The target is the nascent polypeptide-associated complex protein of Sulfolobaceae, a family of archaea; its relatives bind new protein chains as they leave the ribosome. The sequence used here may be only one domain of the whole protein.

Target sequence: MKPKPSQFKNLERMLGLKTEQLDAVKVTIELKDKILIIENPTVIKMIAQGQEIYSVIGEAKEAQKEEPKVEIKDEDVKFVMEQTGKGEQEVKEALQKANGDIAKAILLLTGQET

The binder is an antibody Fv, a heavy-chain and a light-chain variable domain. Residues are numbered sequentially along each chain as shown, not by an antibody scheme.

Starting design: VH: QVKLVQSGAEVKKPGASVKVSCKASGYTSPNLVIAWVRQAPGQGLEWIGEILASKGITNYAQKFQGRATMTADTSTSTVYMELSSLRSEDTAVYYCARTDILSLATDVWGQGTTVTVSS VL: DIQMTQSPSSLSASVGDRVTITCQASQDVSKKLNWYQQKPGKAPKLLIYYAKALESGVPSRFSGSGSGTDYTFTISSLQPEDIATYYCQQAYGDEETFGGGTKVEIK

Predicted complex (target, then binder):
Amino acid sequence: MKPKPSQFKNLERMLGLKTEQLDAVKVTIELKDKILIIENPTVIKMIAQGQEIYSVIGEAKEAQKEEPKVEIKDEDVKFVMEQTGKGEQEVKEALQKANGDIAKAILLLTGQET
Amino acid sequence: QVKLVQSGAEVKKPGASVKVSCKASGYTSPNLVIAWVRQAPGQGLEWIGEILASKGITNYAQKFQGRATMTADTSTSTVYMELSSLRSEDTAVYYCARTDILSLATDVWGQGTTVTVSS
Amino acid sequence: DIQMTQSPSSLSASVGDRVTITCQASQDVSKKLNWYQQKPGKAPKLLIYYAKALESGVPSRFSGSGSGTDYTFTISSLQPEDIATYYCQQAYGDEETFGGGTKVEIK
Repeated sequence: MKPKPSQFKNLERMLGLKTEQLDAVKVTIELKDKILIIENPTVIKMIAQGQEIYSVIGEAKEAQKEEPKVEIKDEDVKFVMEQTGKGEQEVKEALQKANGDIAKAILLLTGQET
Repeated sequence: QVKLVQSGAEVKKPGASVKVSCKASGYTSPNLVIAWVRQAPGQGLEWIGEILASKGITNYAQKFQGRATMTADTSTSTVYMELSSLRSEDTAVYYCARTDILSLATDVWGQGTTVTVSS
Repeated sequence: DIQMTQSPSSLSASVGDRVTITCQASQDVSKKLNWYQQKPGKAPKLLIYYAKALESGVPSRFSGSGSGTDYTFTISSLQPEDIATYYCQQAYGDEETFGGGTKVEIK
């Protein structure tokens, strides 16, 4: 009895690959200085010899990284209130505008910083 | 980049065999996959089969099983397709084409080889 | 094996028209579907793979969509150089079968 003429049903088995198309909406690649965004990409996951390879097809656009929101500490608010004589809400707003920098927040509240 | 150059036109009698060559240049990857596709006059494209050149692993369309034989010579980067027991309906242009492993599509095509089967 | 039913078999359209070609597979091909352009006397040329991904150097007026068994190829604004026959091909099954082709002509 001869075996069946072909032992492979498709190209993936011929090459020893496993592929899966991922139903992705967006791919984001975060670089050191910017972000690449690919909307409505075609994303193929390929597993070959224990390695995963992700193929992303689509046009990328650049975007700037958003700076993290700084968490304002109660102790910093109290300190700036003591140094400036300003109210709690006004101090919190200055600290957020200054990205948590106490010296800069004091300068903002005393009118010496834009 | 990769170019595929095929052997010249052939004229054959019914019952004979034909062997078409396809030489790949500019590419030496161990994952070279060559598909064979034919097109009879005025007709559409018909997939014959494919070969992984480095290992000689083949996959044939059921219609051609037993008549088509694909082989590879990796030292010359050449793939061959032999079709036996020719009939007049085998008259066609025979194309080889490289299958890209990332796209699973044939992105580079040979120029075609005309095979005419007439009595 | 997977049968591909491509329609229409031919069409005529004016320059600037939107052209739509469909392929229906006899079973789910999981978006492993390619589109080719063939001009008279030339070998086919790959335009689209994985149902919607555009091959490098192919103009953006060409697009593809679909899933499962139903796939669509679109030329958003037909140009004179787009006169050709277009073929779909599934790359999912044991045989990587083509559709019957669609001949596109200018009125």

The site combines three surfaces of the target. A short helix offers the greasy side chains L11, M14 and L15, with the acidic E12 among them. Strands beside it present T19, Q21, T42, I44, M46 and I57, a mixture of polar and greasy groups. The loop leading into the helix, from K4 to N10, is largely polar, apart from F8.

In the starting design the heavy-chain lies mostly over the helix: V33 covers L11 and L15, E50 and L52 meet M14, and T99 and L104 meet L11. The light-chain lies mostly over the strands, where Y49 covers I57 and Y50 covers I44, while K32 forms a salt bridge with E12. All structures and binding changes described here are computed by a model, not measured at the bench.

Each round tests one or more mutations on the working design, which changes only when a variant is predicted to improve on it.

### Round 1: light-chain Y50H/D94R

Both mutations fall in light-chain binding loops. Y50 packs against the target's I44, and D94 forms a salt bridge with the target's R13. Carrying Y50H/D94R, the binder is predicted to be severely impaired in binding relative to the working design, which stays as it was. The model does not settle on a placement for either new side chain, so there are no new contacts to read. One likely factor is charge: R94 would set a positive group near R13, where D94 supplied a negative one.

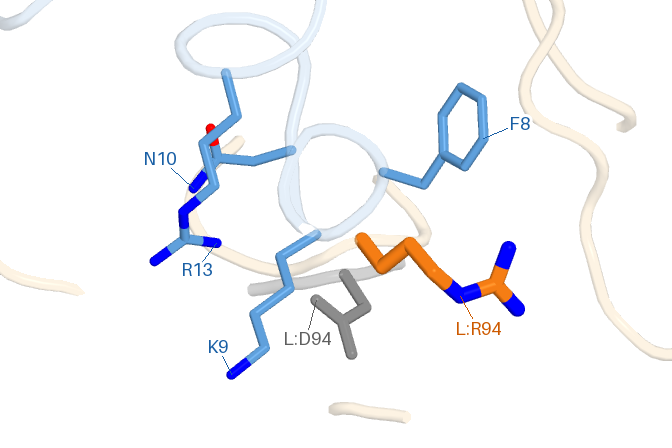
Light-chain D94R near the target's K9, N10 and R13, with the old side chain in gray, the new one in orange and the target's residues in blue. Dashes in these pictures mark polar contacts in a single prediction; some don't hold up in repeat predictions, and the text doesn't count them.

### Round 2: heavy-chain I101V/L104F

These two residues sit in the third heavy-chain loop, over the helix. I101 packs on L15, and L104 packs on L11. Swapping in I101V/L104F is predicted to leave the binder about as good a binder of the target as before, and the working design is kept. V101 still covers L15, while F104 spreads over L11, E12, L17 and T19. Heavy-chain V33, however, loses its contact with L11. The wider aromatic contact may simply be offset by that loss.

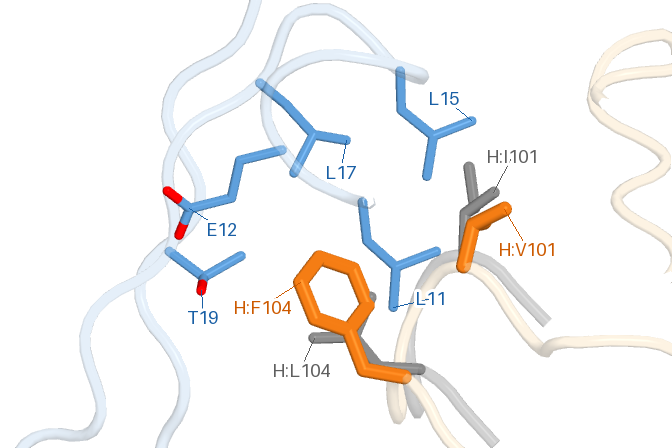
Heavy-chain I101V and L104F against the target's L11, E12, L15, L17 and T19.

### Round 3: heavy-chain I101R with light-chain E96Q

I101 is tested again, this time with a charged residue. It still packs on L15, while light-chain E96 only grazes L11. For the variant I101R/E96Q, predicted affinity for the target is similar to that of the working design, which again stands. R101 leaves L15 and lies against L17, Q96 grazes L11 as E96 did, and heavy-chain V33 again gives up L11. Arginine has a long carbon chain below its charge, which may let it replace one greasy contact with another.

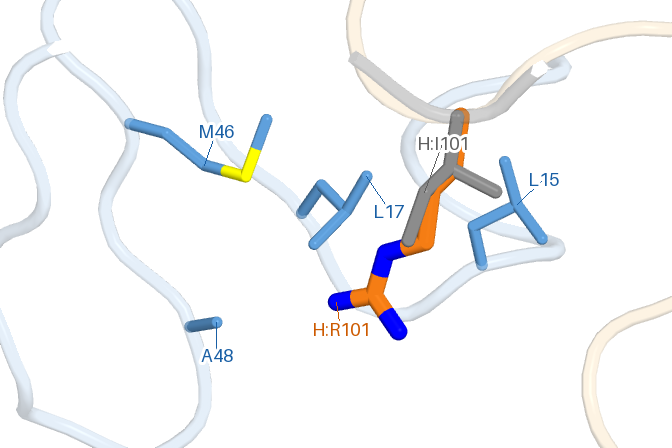
Heavy-chain I101R near the target's L15 and L17.

### Round 4: heavy-chain V33S/L52V with light-chain G93D

V33 packs on L11 and L15 and L52 packs on M14, so both heavy-chain residues face the greasy side of the helix. Light-chain G93 makes only slight contact with K9 and N10. The combination V33S/L52V/G93D is expected to lower affinity for the target, and none of it is kept. None of the three new residues has a reliable modelled placement. Serine is small and polar, which probably suits two leucines poorly, but the round cannot separate its effect from the other two.

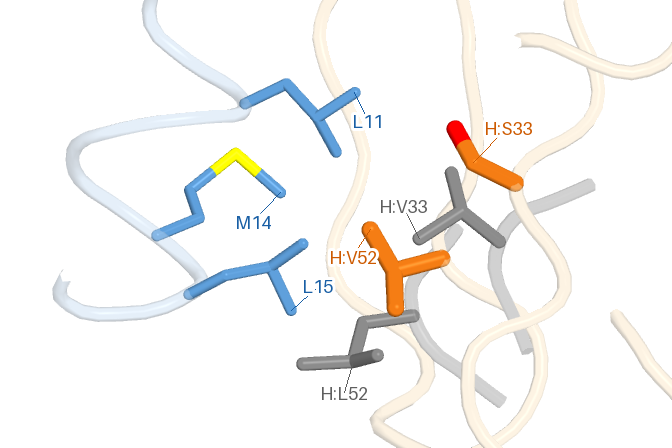
Heavy-chain V33S and L52V facing the target's L11, M14 and L15.

### Round 5: light-chain Y50W/A53P

Both positions belong to the second light-chain loop, above the strands. Y50 packs on I44, and A53 lightly touches T42. The call for Y50W/A53P is that predicted binding is up, and both mutations enter the working design. W50 keeps I44 and adds T19 and Q21, while P53 packs on T42 and I57. Heavy-chain E50 also gains contact with L11. The larger aromatic and greasy surface over the strands is a plausible reason, though the two mutations are not tested apart.

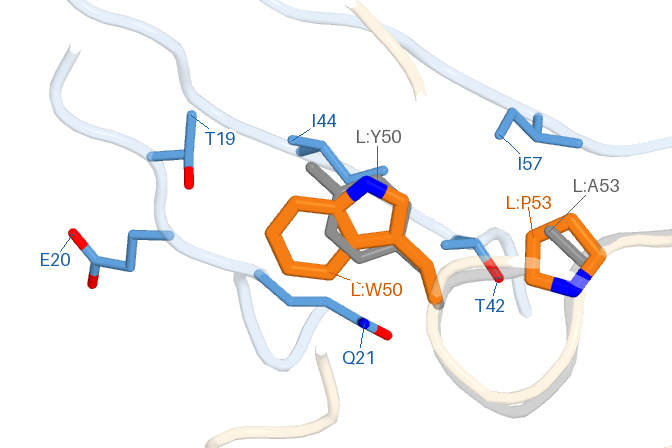
Light-chain Y50W and A53P over the target's T19, Q21, T42, I44 and I57.

### Round 6: heavy-chain V33I/E50Q

In the updated design, heavy-chain V33 packs on L15 and heavy-chain E50 on L11 and M14. Carrying V33I/E50Q, the binder is predicted to be essentially unchanged in binding relative to the working design, so the mutations are not adopted. I33 reaches both L11 and L15, Q50 keeps only M14, and heavy-chain L104 loses E12. The gain and the losses may roughly cancel. The negative charge at heavy-chain 50 does not appear essential, since neutral glutamine is accepted in this pairing.

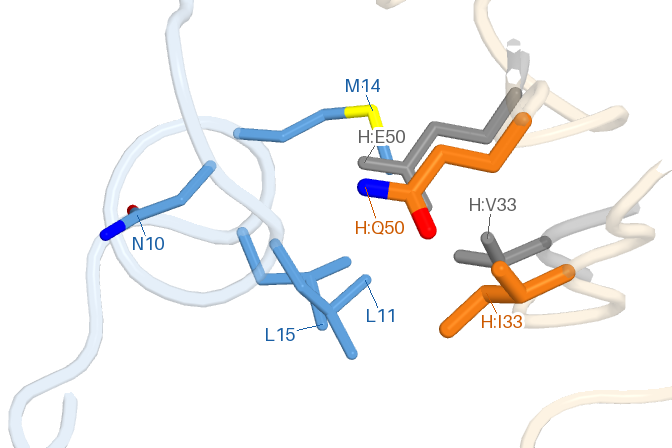
Heavy-chain V33I and E50Q beside the target's L11, M14 and L15.

### Round 7: heavy-chain L104H with light-chain W50Y/P53A

Heavy-chain L104 packs on L11 and E12. The two light-chain mutations restore the original residues where W50 covers T19, Q21 and I44, and P53 covers T42 and I57. Swapping in L104H/W50Y/P53A is predicted to leave a much weaker binder of the target, and the working design stays. H104 touches K9, L11 and E12, Y50 loses T19, and A53 loses I57. Light-chain D94 exchanges its contact with K9 for a salt bridge with R13, and heavy-chain N31 meets L15, yet neither rescues the variant. Reduced greasy and aromatic cover over the strands probably contributes, with an unknown share due to the more polar H104.

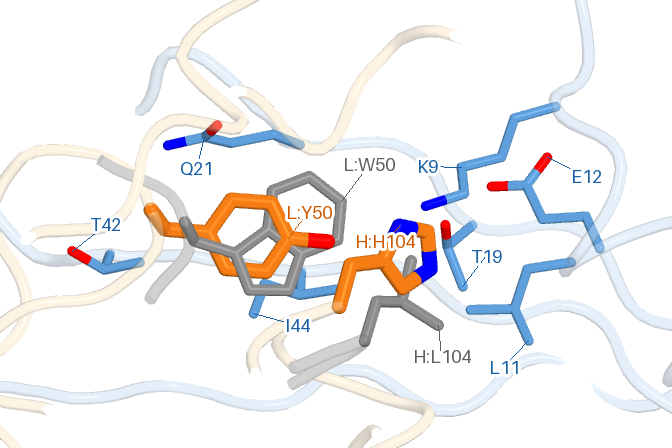
Heavy-chain L104H and light-chain W50Y near the target's L11, E12, T19, Q21 and I44.

### Round 8: light-chain Y49S/G93V

Y49, a framework residue, packs on I57, while G93 just brushes N10. For the variant Y49S/G93V, predicted affinity versus the working design is far lower, and neither mutation is retained. S49 has no lasting contact with the target, V93 only skims Q7 and F8, and the whole modelled pose shifts. Light-chain D94 now uses its side chain to hydrogen-bond the backbone of N10, but heavy-chain E50 loses M14 and heavy-chain T99 loses L11. Serine is probably too small and polar to replace tyrosine against I57.

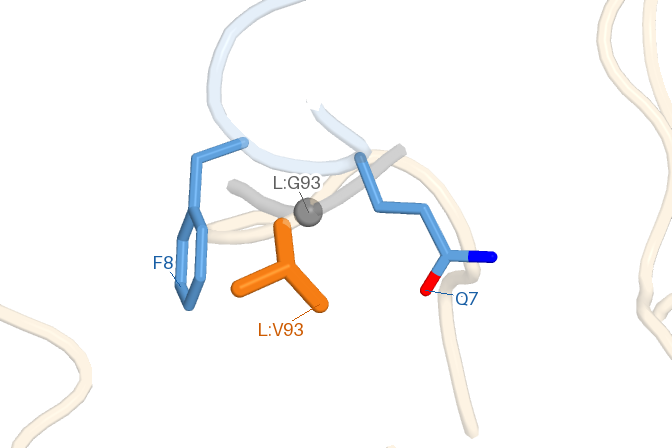
Light-chain G93V near the target's Q7 and F8.

### Round 9: heavy-chain V33I with light-chain K52L

V33I returns with a new partner. Heavy-chain V33 packs on L15, and light-chain K52 lies at the margin of N40 and T42. Together, V33I/K52L is expected to lower affinity for the target, so the working design is unchanged. I33 again covers L11 and L15, while L52 retains only a light touch on T42. Since V33I is also part of a neutral pair in round 6, suspicion falls on K52L, which replaces a charged side chain with a greasy one in polar surroundings. That remains an inference, not an isolated result.

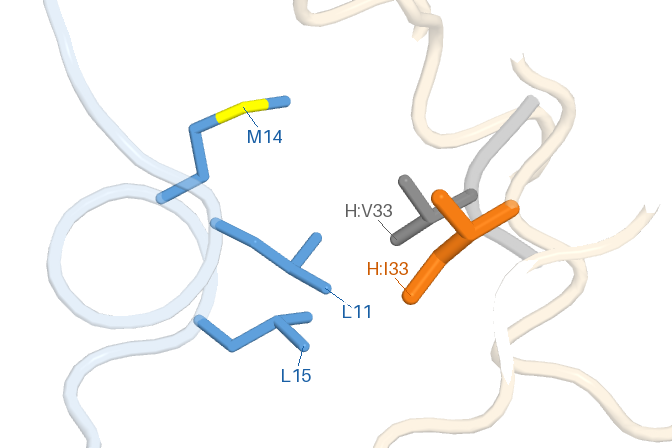
Heavy-chain V33I against the target's L11 and L15.

### Round 10: heavy-chain T99S with light-chain Y49D

Heavy-chain T99 packs on L11, and light-chain Y49 on I57. The call for T99S/Y49D is that predicted binding is sharply down, and the working design is left alone. Neither replacement has a dependable modelled position, so their contacts cannot be described. Aspartate brings a negative charge to the place where tyrosine meets greasy I57, a likely mismatch, though T99S may also contribute.

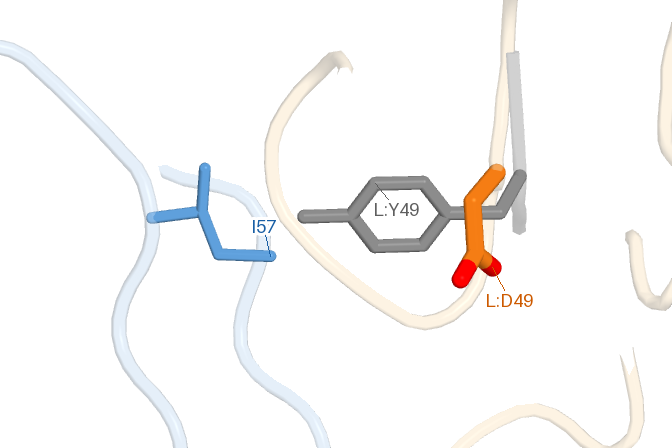
Light-chain Y49D near the target's I57, with the variant laid onto the earlier design's pose.

### Round 11: heavy-chain N59R with light-chain P53D

The side chain of heavy-chain N59 hydrogen-bonds the backbone of K9 and packs on that residue. Light-chain P53 covers T42 and I57. Carrying N59R/P53D, the binder is predicted to be greatly impaired in binding relative to the working design, which remains in place. R59 packs on N10, L11 and M14, and D53 hydrogen-bonds T42 while keeping I57. Light-chain W50 and K52 also gain contacts with T42, but heavy-chain V33 loses L15, and E50 and T99 on the same chain lose L11. The new polar contacts seem not to repay the lost greasy cover on the helix.

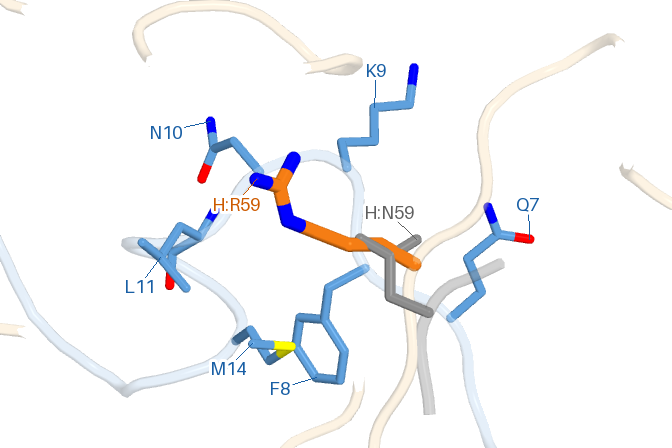
Heavy-chain N59R near the target's K9, N10, L11 and M14.

### Round 12: heavy-chain I57Y/T99I

Heavy-chain I57 packs on F8 and M14, and T99 on L11. Swapping in I57Y/T99I is predicted to leave the binder a stronger binder of the target, and both mutations join the working design. Y57 and I99 touch the same target residues as their predecessors. Nearby, heavy-chain T58 gains backbone-to-backbone hydrogen bonds with S6 and F8, and its side chain bonds to the backbone of S6. Against this, heavy-chain L52 loses M14 and I101 loses L15. An aromatic partner for F8 and a greasier one for L11 are plausible benefits, not separated here.

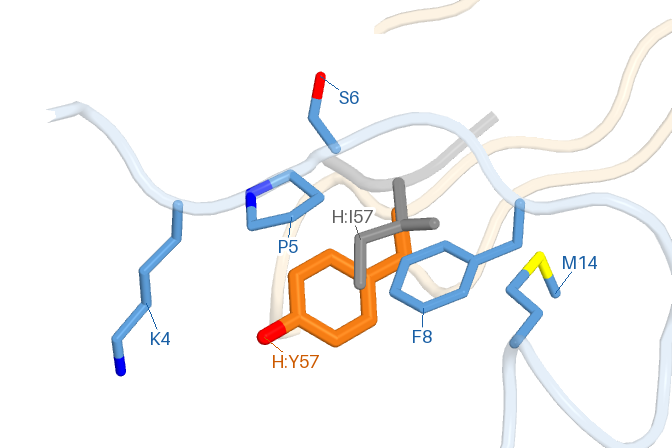
Heavy-chain I57Y beside the target's S6, F8 and M14.

### Round 13: light-chain K32H/W50N

K32 holds a salt bridge with E12 and hydrogen-bonds T19, including its backbone. W50 now packs on T19, E20, Q21 and I44. For the variant K32H/W50N, predicted affinity falls far below that of the working design, which is retained. The model gives no trustworthy placement for either new residue. Histidine is usually neutral near physiological pH, so it is a less dependable partner for E12, and asparagine offers much less surface than tryptophan; either could matter.

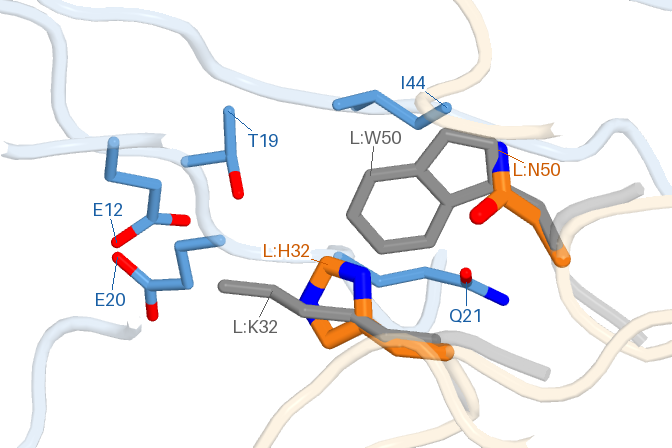
Light-chain K32H and W50N near the target's E12, T19, E20, Q21 and I44.

### Round 14: heavy-chain Y57R with light-chain Y49N

Heavy-chain Y57 packs on F8 and M14, and light-chain Y49 on I57. The pair Y57R/Y49N is expected to lower affinity for the target substantially, so the working design does not change. R57 still covers F8 and M14, and its side chain hydrogen-bonds the backbone of M14. N49, by contrast, has no lasting contact, and light-chain K52 loses its hydrogen bond to the backbone of N40. Because R57 keeps its neighbors, the bare I57 is the more visible defect, though the round does not prove it decisive.

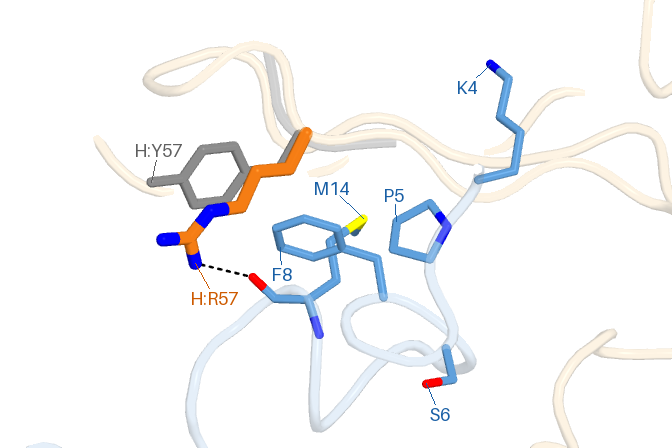
Heavy-chain Y57R near the target's F8 and M14.

### Round 15: light-chain K31R/P53Y

K31 packs on Q21, and P53 on T42 and I57. The call for K31R/P53Y is that predicted binding is steeply down, and neither mutation is taken up. On paper the polar contacts multiply: R31 hydrogen-bonds Q21 and forms a salt bridge with D23, while Y53 hydrogen-bonds Q21 and packs on Q21 and T42. But I57 loses both P53 and Y49, and K52 loses its bond to N40. The bulk of tyrosine at 53 may disturb its neighbors, at a cost the added polar contacts do not cover.

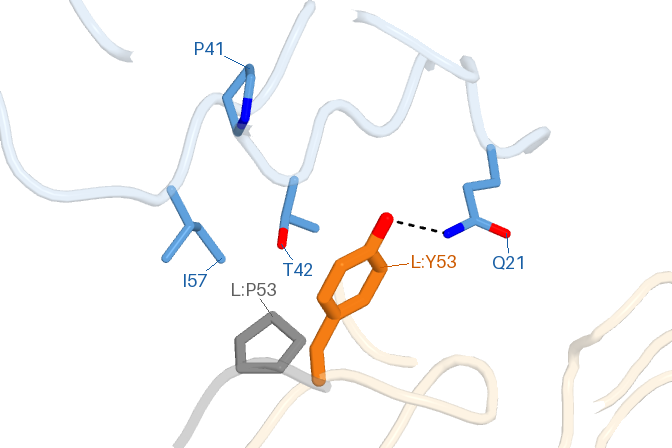
Light-chain P53Y near the target's Q21, T42 and I57.

### Round 16: heavy-chain Y57L with light-chain W50Y/E95D

Heavy-chain Y57 packs on F8 and M14, light-chain W50 on T19, E20, Q21 and I44, and light-chain E95 on nothing lasting. Carrying Y57L/W50Y/E95D, the binder is predicted to be impaired in binding relative to the working design, which holds. L57 keeps M14 but not F8, Y50 keeps only I44, and D95 remains without a lasting contact. The shared feature of the first two mutations is a smaller aromatic surface, a reasonable but unseparated explanation.

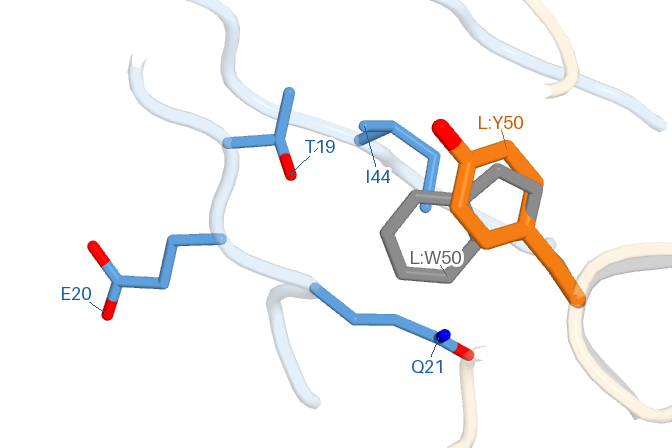
Light-chain W50Y near the target's T19, E20, Q21 and I44.

### Round 17: heavy-chain T58F/T106M with light-chain A91W

Heavy-chain T58 bonds backbone to backbone with S6 and F8, and its side chain bonds to the backbone of S6. Heavy-chain T106 and light-chain A91 have no lasting contact. Swapping in T58F/T106M/A91W is predicted to leave the binder a stronger binder of the target, and all three mutations are carried forward. F58 keeps the backbone pairing and packs on S6 and Q7, W91 packs on L11 and E12, and M106 still touches nothing lasting. A few contacts from heavy-chain Y57, N59 and Y60 disappear. The new aromatic surface is the likeliest source of the gain, but its division between F58 and W91 is unknown.

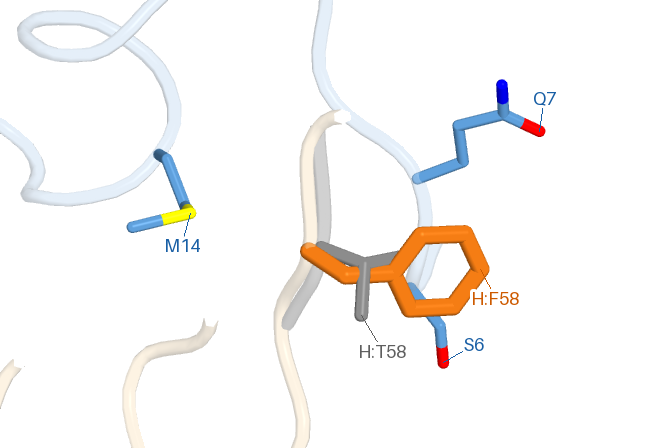
Heavy-chain T58F against the target's S6 and Q7.

### Round 18: heavy-chain I51K/Y57I

I51 grazes M14, and Y57 now packs on F8 alone. For the variant I51K/Y57I, predicted affinity is lower than that of the working design, and the mutations are dropped. K51 still grazes M14, and I57 touches both F8 and M14. The side chain of N59 gains a hydrogen bond to the backbone of K9, but E50 loses L11, L52 loses L15, and F58 loses its backbone bond with S6. The direct contacts at 51 and 57 do not explain the decline; the losses around them may.

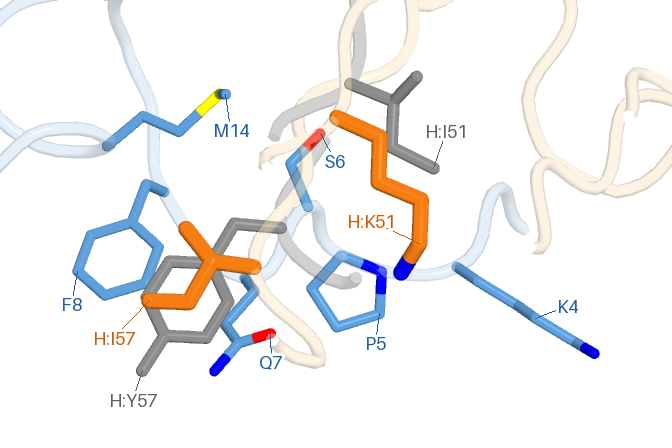
Heavy-chain I51K and Y57I near the target's F8 and M14.

### The final design

The best design overall is the one adopted in round 17. It carries heavy-chain I57Y/T58F/T99I/T106M and light-chain Y50W/A53P/A91W, and is predicted to bind far better than the starting design.

Final design: VH: QVKLVQSGAEVKKPGASVKVSCKASGYTSPNLVIAWVRQAPGQGLEWIGEILASKGYFNYAQKFQGRATMTADTSTSTVYMELSSLRSEDTAVYYCARIDILSLAMDVWGQGTTVTVSS VL: DIQMTQSPSSLSASVGDRVTITCQASQDVSKKLNWYQQKPGKAPKLLIYWAKPLESGVPSRFSGSGSGTDYTFTISSLQPEDIATYYCQQWYGDEETFGGGTKVEIK

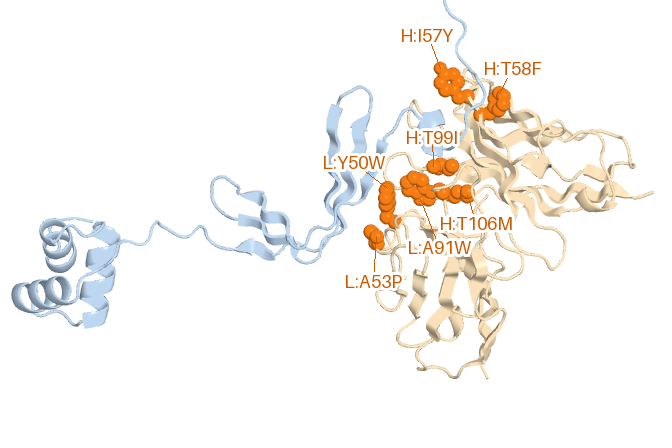
The whole final complex, with the target in pale blue, the binder in pale orange and the side chains that differ from the start as orange spheres.

### What this target wants from a binder

The predictions favor greasy and aromatic cover over the helix and strands, held in place by a few well-matched polar contacts. On the light-chain, position 50 favors tryptophan over T19, Q21 and I44: the variants with tyrosine, histidine or asparagine there all fare worse than designs carrying tryptophan, though always with other mutations. Position 49 favors tyrosine against I57, since serine, aspartate and asparagine each appear in a variant with a large predicted loss. Proline suits position 53, where alanine, aspartate and tyrosine all appear in losing combinations. Tryptophan at 91 adds cover on L11 and E12, within a successful trio.

On the heavy-chain, position 33 calls for a compact greasy residue facing L11 and L15; valine serves, and isoleucine is tolerated in one pairing. Isoleucine at 99 suits L11. Position 101 is more forgiving, as valine and even arginine are predicted to cost little. Tyrosine at 57 is the best supported choice beside F8, although arginine, leucine and isoleucine are tested there only in company. Phenylalanine at 58 can cover S6 and Q7 while the backbone pairs with the loop.

Among polar positions, the predictions favor keeping light-chain K32 opposite E12, light-chain K52 near N40 and heavy-chain N59 near K9. They advise against small or charged replacements where the binder meets I57, and against positive charge at light-chain 94, close to K9 and R13. Heavy-chain K55 also sits near the target's K4, a like-charge pairing that remains untested. Above all, extra hydrogen bonds or salt bridges are not predicted to compensate when greasy contacts are lost, as round 15 suggests.